# Reading a minibinder interface on an Ideonella thioredoxin family protein

The target is a thioredoxin family protein from Ideonella, possibly just one domain of it.

Target sequence: MSTAESSPSSSPALLLACLCAAWCPTCVSYQEAFQALAAQHPEARLVWIDIEDHADALEAGDEDIPDIENFPTLLLLRDGQAVFHGTVLPHAQVAERLLQQAPSLRPLADASVRALARAVAGLAADPALDMG

The binder is a helical, 84-residue minibinder.

Starting design: SPEREARKRLRRIRWKLIAARQGAEEDGMSIDELVELLKRAGFSSDVAERLGRRVRNMENKREAYYRLVELLMEHAEREIYRNQ

The two are predicted to dock like this:
Amino acid sequence: MSTAESSPSSSPALLLACLCAAWCPTCVSYQEAFQALAAQHPEARLVWIDIEDHADALEAGDEDIPDIENFPTLLLLRDGQAVFHGTVLPHAQVAERLLQQAPSLRPLADASVRALARAVAGLAADPALDMG
Amino acid sequence: SPEREARKRLRRIRWKLIAARQGAEEDGMSIDELVELLKRAGFSSDVAERLGRRVRNMENKREAYYRLVELLMEHAEREIYRNQ
């Protein structure tokens, strides 16, 4: 079957989103580390999502999104599917390990996480959120 | 639906409270300082001060932060459902 796909991809296979709040000091300091990580990994899209600025978009779907227990919270999409969601320590090497492990992670089945993944994927169509 | 809108409002309040708690823990804020932060974030001064007083005397400061968030969430829940 000749299904050669030659169209240039405008979306990397990996999208790593950080959900944070602008007035949270942990988030403020982590944003710099996350931005530096994005520069080191141009093969992935790293996006920064302020949950107050984007609350309407995050909640646009019919399903509830997951509760946030602490910041930062990461969501990793592989080919549009969530393969990681959770609060992490605010260190770049944690996020870097997730990027490295992404091929071996399984898609998450939780409906609320999948709803969040759809909302984040929609937001990521706006390149203004890119950290790179 | 009204129920869905209430959940959205409570979630946004919870986001603010979690962010404030984390900032207070990182900066070592007193309960009074956290109360002032919450007032600047838009929480009712009367409510934040009253609930802050309920936790100020707790021996464990980290436990006091978590309890204050819990009390503020309970208050928000009552206010939102009172208007339903």

The site, largely loops, runs from target W23, P25 and T26 across F71, I68, I65 and I51 to an acidic stretch including E52, D56, E59 and D64. The binder lays its first helix along it. All structures and binding effects here are computed rather than measured.

Swaps always refer to the binder, and each variant is built on and compared with the best design so far.

## 1. R4E/K16R

R4E/K16R is predicted to leave the complex about as stable as before. Binder position 4 gives up its hydrogen bonds to the backbone of target E59 and G61, so these seem dispensable. R16 keeps lysine's salt bridge to target E52 and its contact with W23. The starting design stays.

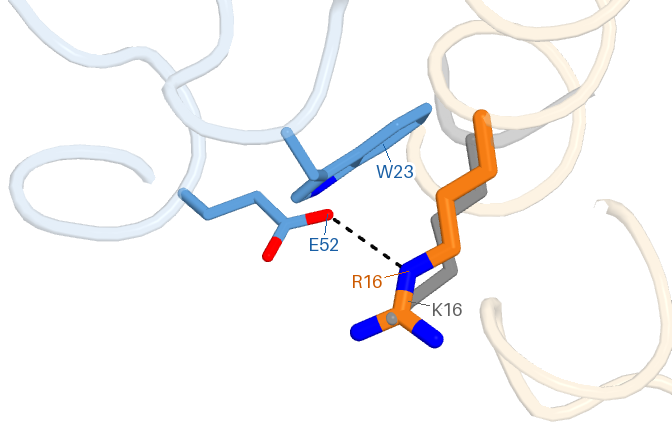
K16R near target W23 and E52, with the old side chain gray, the new one orange and target residues blue. Dashes in these pictures mark polar contacts in a single prediction; the text follows the consensus of the predictions, so the two can differ.

## 2. R7K

With R7K, predicted stability hardly moves. Arginine forms a salt bridge with target D64, whereas the shorter lysine only grazes it, suggesting that this pair adds little. The swap is dropped.

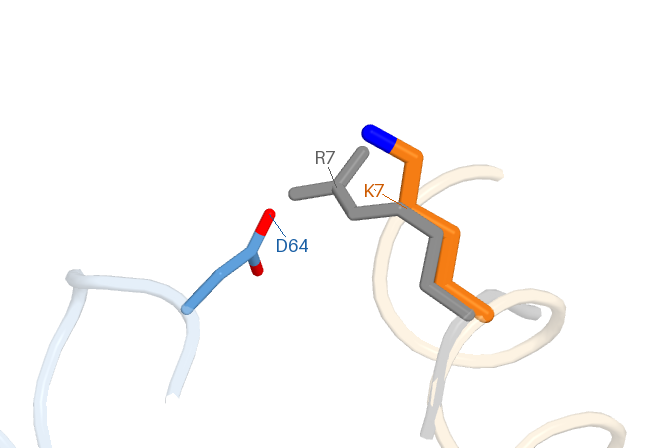
R7K beside target D64.

## 3. I18V/G23N

I18V/G23N is predicted to stabilize the complex. V18 keeps isoleucine's contacts with target E69 and F71 and adds N70. N23 rests against target P25, which glycine scarcely reaches, and binder R14 picks up target D67. A closer fit along these loops may explain the gain, though neither swap is isolated. Both carry forward.

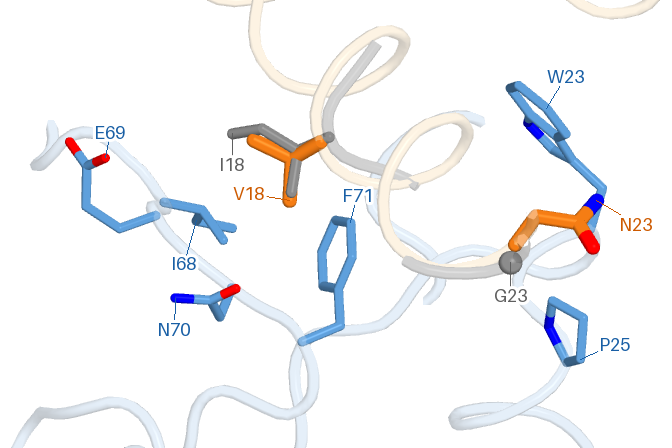
I18V and G23N among target W23, P25, E69, N70 and F71.

## 4. R7N

R7N makes no appreciable difference to predicted stability. Position 7 loses target D64 altogether, while binder N23 gains a hydrogen bond to the target W23 backbone. The salt bridge again looks optional, and the swap is not kept.

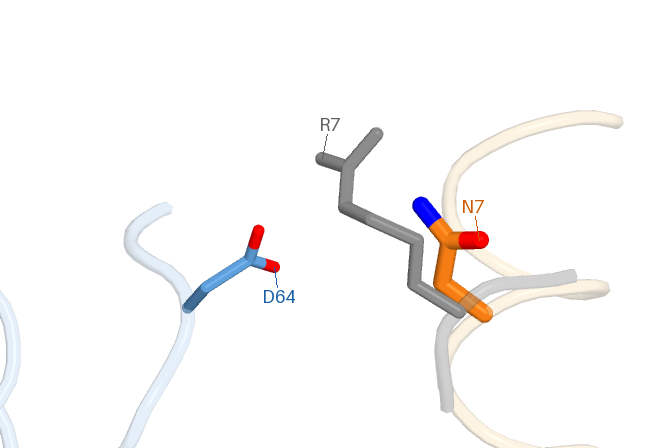
R7N near target D64.

## 5. R7F/K16R/A20S

The model expects R7F/K16R/A20S to destabilize the complex. F7 loses target D64, R16 preserves lysine's contacts, and S20 loses alanine's contact with target W23. Losing D64 and introducing R16 are both tolerated earlier, so suspicion falls on the exposed phenyl ring or the polar serine beside W23. None is retained.

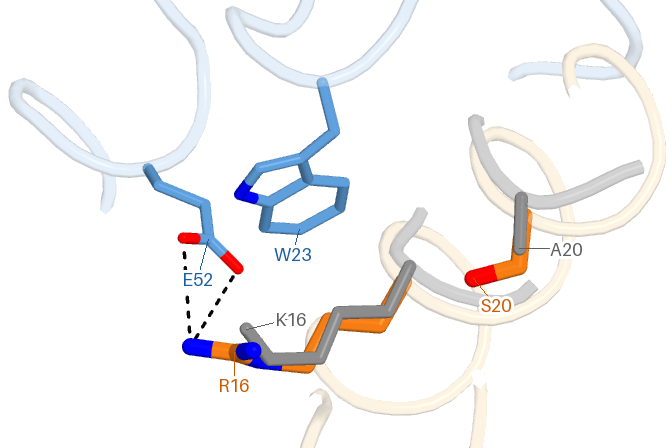
K16R and A20S near target W23 and E52.

## 6. R21E/Q22M

R21E/Q22M is predicted to destabilize the complex severely. No reliable binding arrangement emerges, so the new contacts are unknown. Binder R21 normally hydrogen-bonds to target N70 and the E69 backbone, and Q22 to the F71 backbone. Glutamate and methionine lack the side-chain donors for this, a plausible cause. Both are discarded.

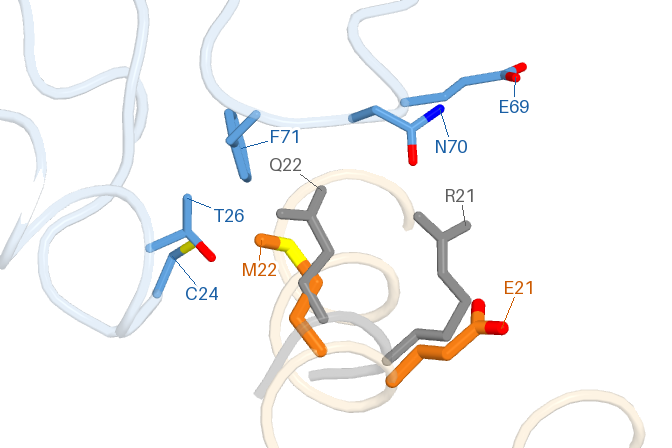
R21E and Q22M by target E69, N70 and F71.

## 7. A41M

A41M should stabilize the complex, according to the prediction. Both residues touch target W23 from the second helix, but flexible, nonpolar methionine can probably cover more of the indole ring. Binder N23 also hydrogen-bonds to the W23 backbone. The gain comes despite binder A20 and K16 leaving W23, and K16's salt bridge to target E52 becoming a simple contact. M41 carries forward.

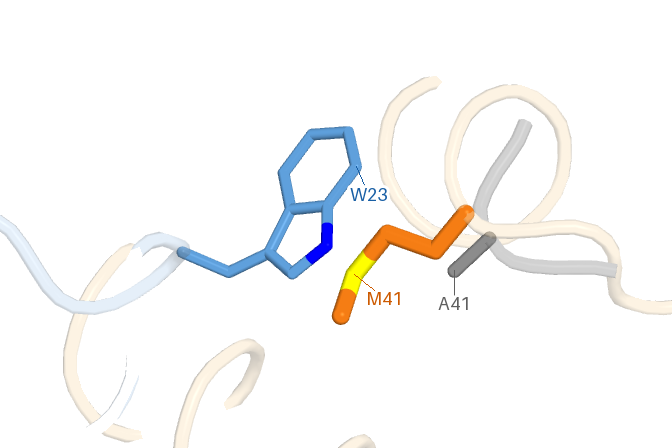
A41M against target W23.

## 8. P2A/E63A

Predicted stability is essentially unchanged by P2A/E63A. Neither binder position, in the first and fourth helices respectively, makes lasting contact with the target before or after. The pair is dropped.

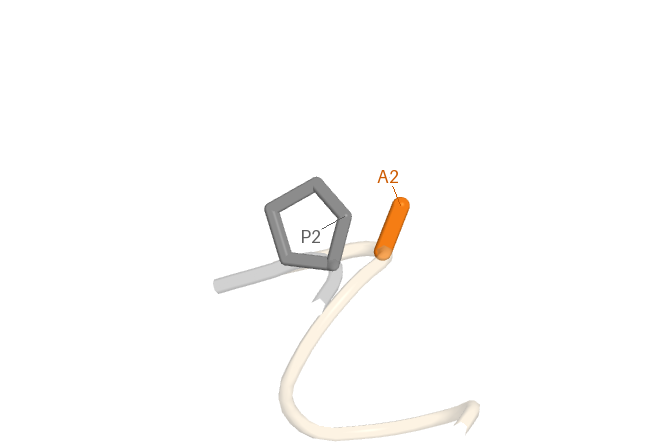
P2A, with no target residue close enough to draw.

## 9. D27N/M29L/N57E

Together, D27N/M29L/N57E are predicted to stabilize the complex. N27 just brushes target P25, and binder E26 now leans on that proline too, while K16 loses target E52. Loop positions 29 and 57 stay clear of the target. Removing a negative charge near P25 might help, but the contacts explain little. All three are kept.

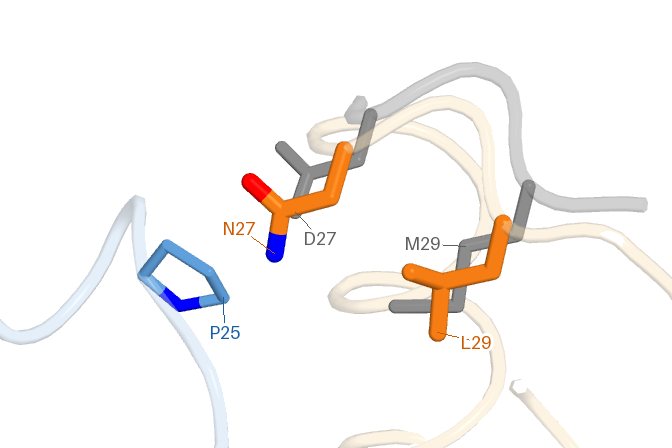
D27N and M29L near target P25.

## 10. R4K/R11P

For R4K/R11P, the prediction is a less stable complex. K4 retains a salt bridge to target D62. Proline at 11, however, forfeits salt bridges to target E59 and D64 and contact with I65, only skimming E59. It also lacks the backbone NH a helix needs, making it the likelier culprit. Neither swap stays.

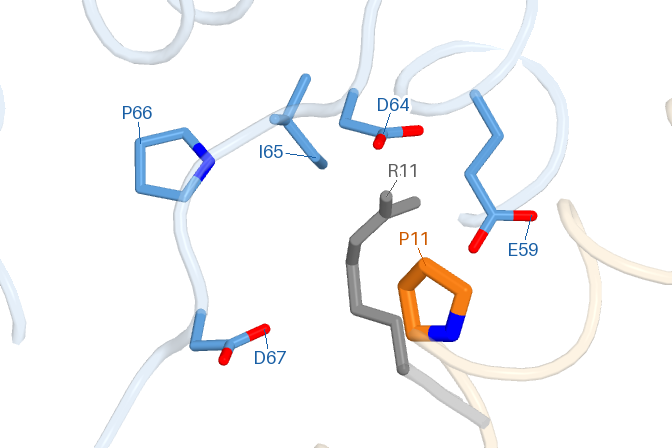
R11P facing target E59, D64 and I65.

## 11. N23S

On its own, N23S is predicted to destabilize the complex. Serine still touches target P25 but loses the hydrogen bond to the W23 backbone, probably because it is too short. Further along, binder K8 and W15 lose their contacts with target E59. Asparagine stays.

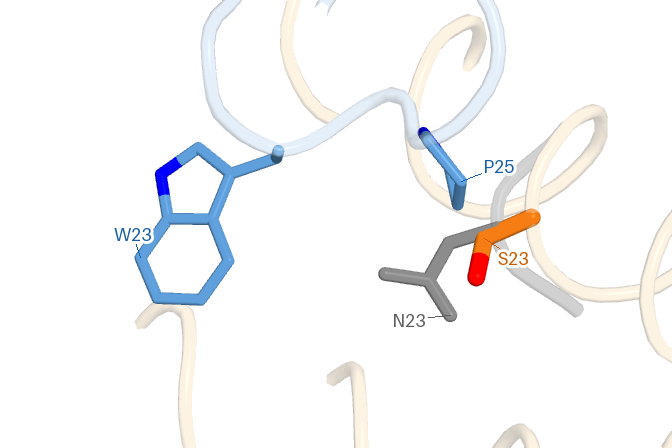
N23S beside target W23 and P25.

## 12. N27L/M41Q

A large predicted destabilization follows N27L/M41Q. L27 settles against target P25, while binder E26 loses that contact. Q41 still meets target W23, but offers a polar amide in place of a greasy thioether. That fits a nonpolar preference at 41, although L27 could share the blame. Both are rejected.

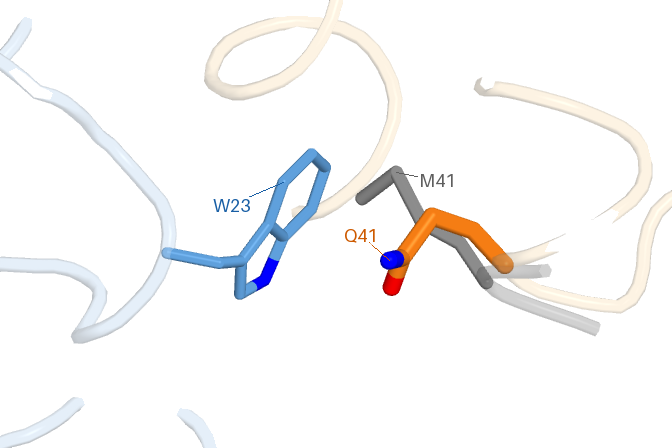
M41Q against target W23.

## 13. R53E

R53E comes out neutral for predicted stability. This third-helix position has no persistent target contact with either charge, which probably explains the indifference. R53 remains.

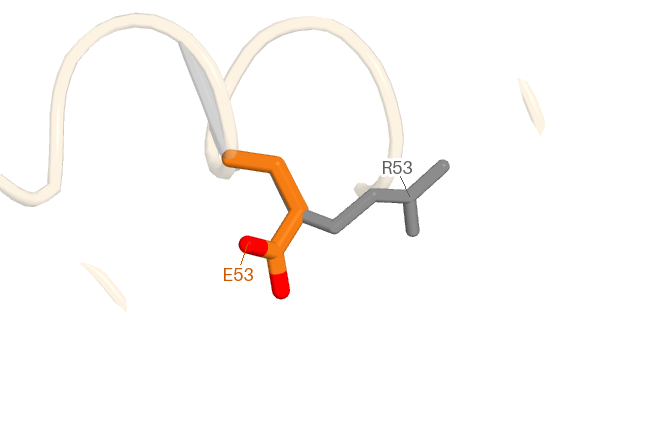
R53E, with no target residue within drawing range.

## 14. A19L/Q22I/E26F

A19L/Q22I/E26F is expected to destabilize the complex sharply. L19 adds target A21 and C24 to alanine's W23 and F71 contacts, possibly crowding a tight spot. I22 loses target N70 and the hydrogen bond to the F71 backbone. F26 keeps target P25 but loses the hydrogen bonds to T26. Extra nonpolar bulk does not pay here, and all three are dropped.

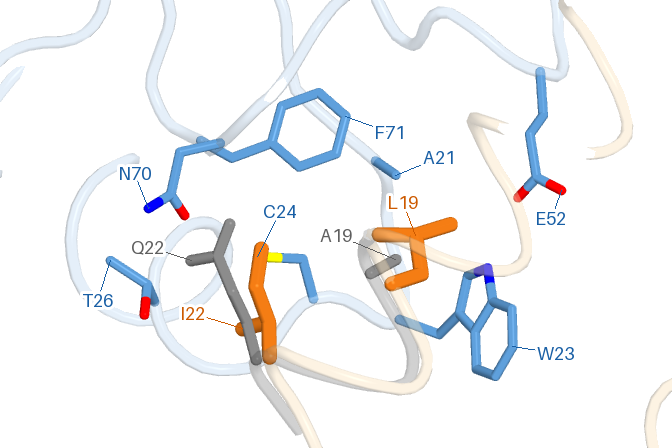
A19L and Q22I among target A21, W23, C24, N70 and F71.

## 15. R12P

The modelled effect of R12P is to destabilize the complex. Proline keeps contact with target A55 but loses the salt bridges to D56 and E59, and binder W15 also leaves E59. Either lost charge pairing or a distorted helix could be responsible. The swap is not adopted.

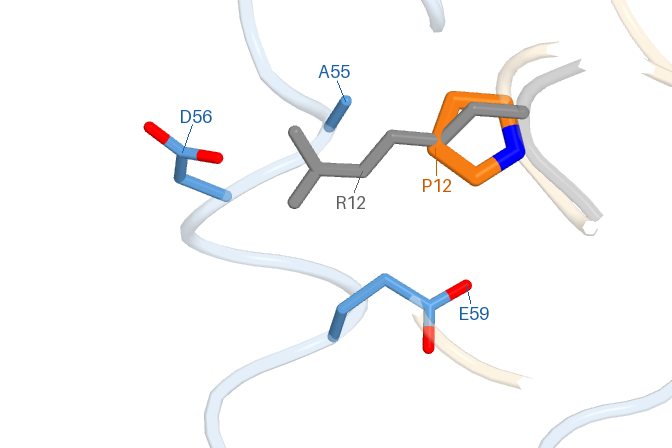
R12P opposite target A55, D56 and E59.

## 16. R7Y/W15M/E26S

R7Y/W15M/E26S is predicted to destabilize the complex greatly. Y7 trades the salt bridge with target D64 for a hydrogen bond, and S26 loses target P25 and T26. Binder W15 spans target I51, A55, E59, I65 and I68, whereas methionine reaches only I51 and I68. Underfilling this largely hydrophobic patch is a likely cause, though not isolated. Nothing carries forward.

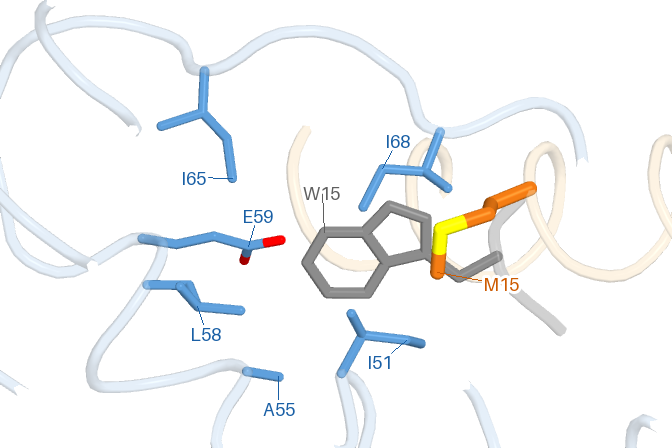
W15M within target I51, A55, L58, E59, I65 and I68.

## 17. R12Q/E26Y/L68Y

The prediction for R12Q/E26Y/L68Y is a more stable complex. Q12 keeps target A55 without the salt bridges to D56 and E59, which suggests that R12P suffers mainly from helix disruption. Y26 lies against target P25 and gives up T26, much like F26, so the loss in variant 14 may come from its other swaps. Binder Y68 stays off the target, while R11 gains packing with target D64 and K16 with E52. No single swap can be credited, and all three are kept.

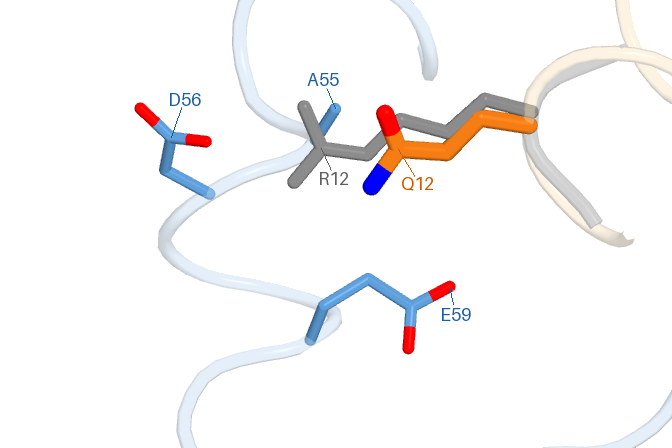
R12Q opposite target A55, D56 and E59.

## 18. L34M

L34M is predicted neither to stabilize nor to destabilize the complex appreciably. It exchanges similar nonpolar residues in the second helix, and neither engages the target. L34 stays.

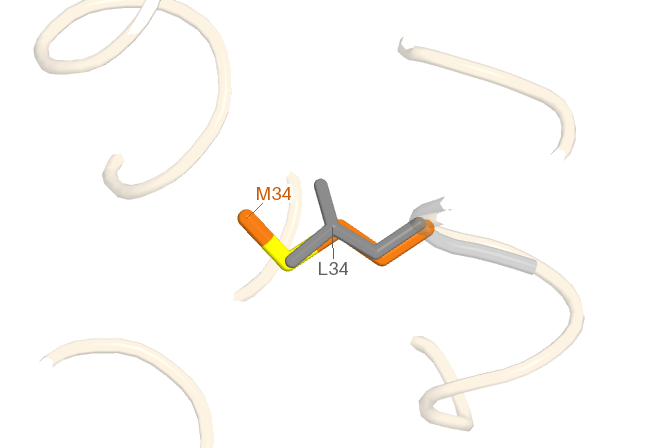
L34M, with no target residue near enough to show.

## 19. R7I/R21P

With R7I/R21P, the complex is predicted to be far less stable. The binder has no dependable placement, so new contacts cannot be read. Since position 7 can lose target D64 harmlessly, P21 is the stronger suspect: it cannot donate arginine's hydrogen bonds to target E69 and N70, and may kink the helix. Both are discarded.

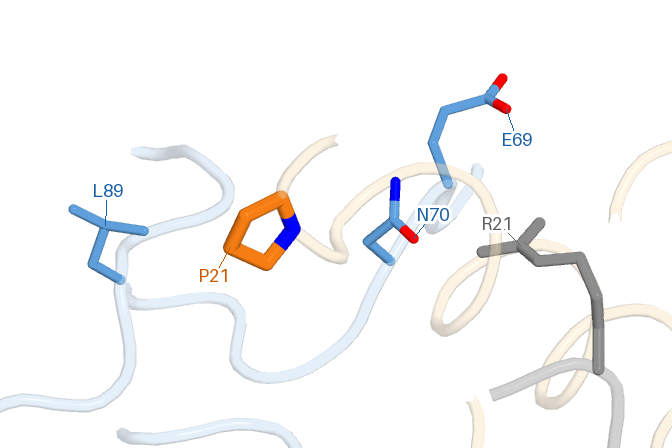
R21P near target E69, N70 and L89, with the variant laid onto the earlier design's pose.

## What this target wants

The best design is variant 17, carrying R12Q/I18V/G23N/E26Y/D27N/M29L/A41M/N57E/L68Y. It is predicted to form a much more stable complex than the starting design, with a confidently modelled interface.

Final design: SPEREARKRLRQIRWKLVAARQNAEYNGLSIDELVELLKRMGFSSDVAERLGRRVREMENKREAYYRYVELLMEHAEREIYRNQ

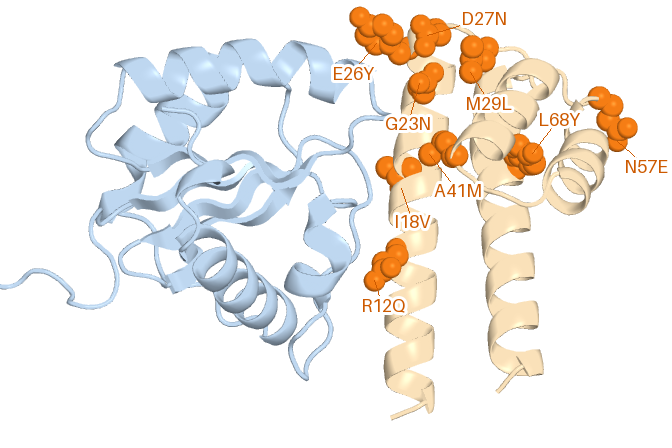
The final complex, with the target pale blue, the binder pale orange and side chains that differ from the start as orange spheres.

The predictions favor an unbroken first helix with a large aromatic, W15, over the target patch of I51, A55, L58, I65 and I68. They also favor nonpolar cover for target W23, from a small A19 and a longer M41, joined by binder L37 and R40. Binder V18 fits against target E69, N70 and F71, and Y26 against P25.

At the target's loops, the predictions favor hydrogen-bond donors: binder R21 for E69 and N70, Q22 for the F71 backbone, and N23 for the W23 backbone. The evidence is most direct for N23 and M41, which are tested by single swaps.

Salt bridges appear less decisive. Binder R11 is worth keeping for target E59 and D64, but positions 4, 7, 12 and 16 can each do without their polar pairings.

The predictions argue against proline within the contact stretch of the first helix, shrinking binder 15 or 23, enlarging 19, making 20 or 41 polar, removing the donors at 21 and 22, and placing large hydrophobic residues at 7. Most of these warnings come from combined swaps and remain inferences.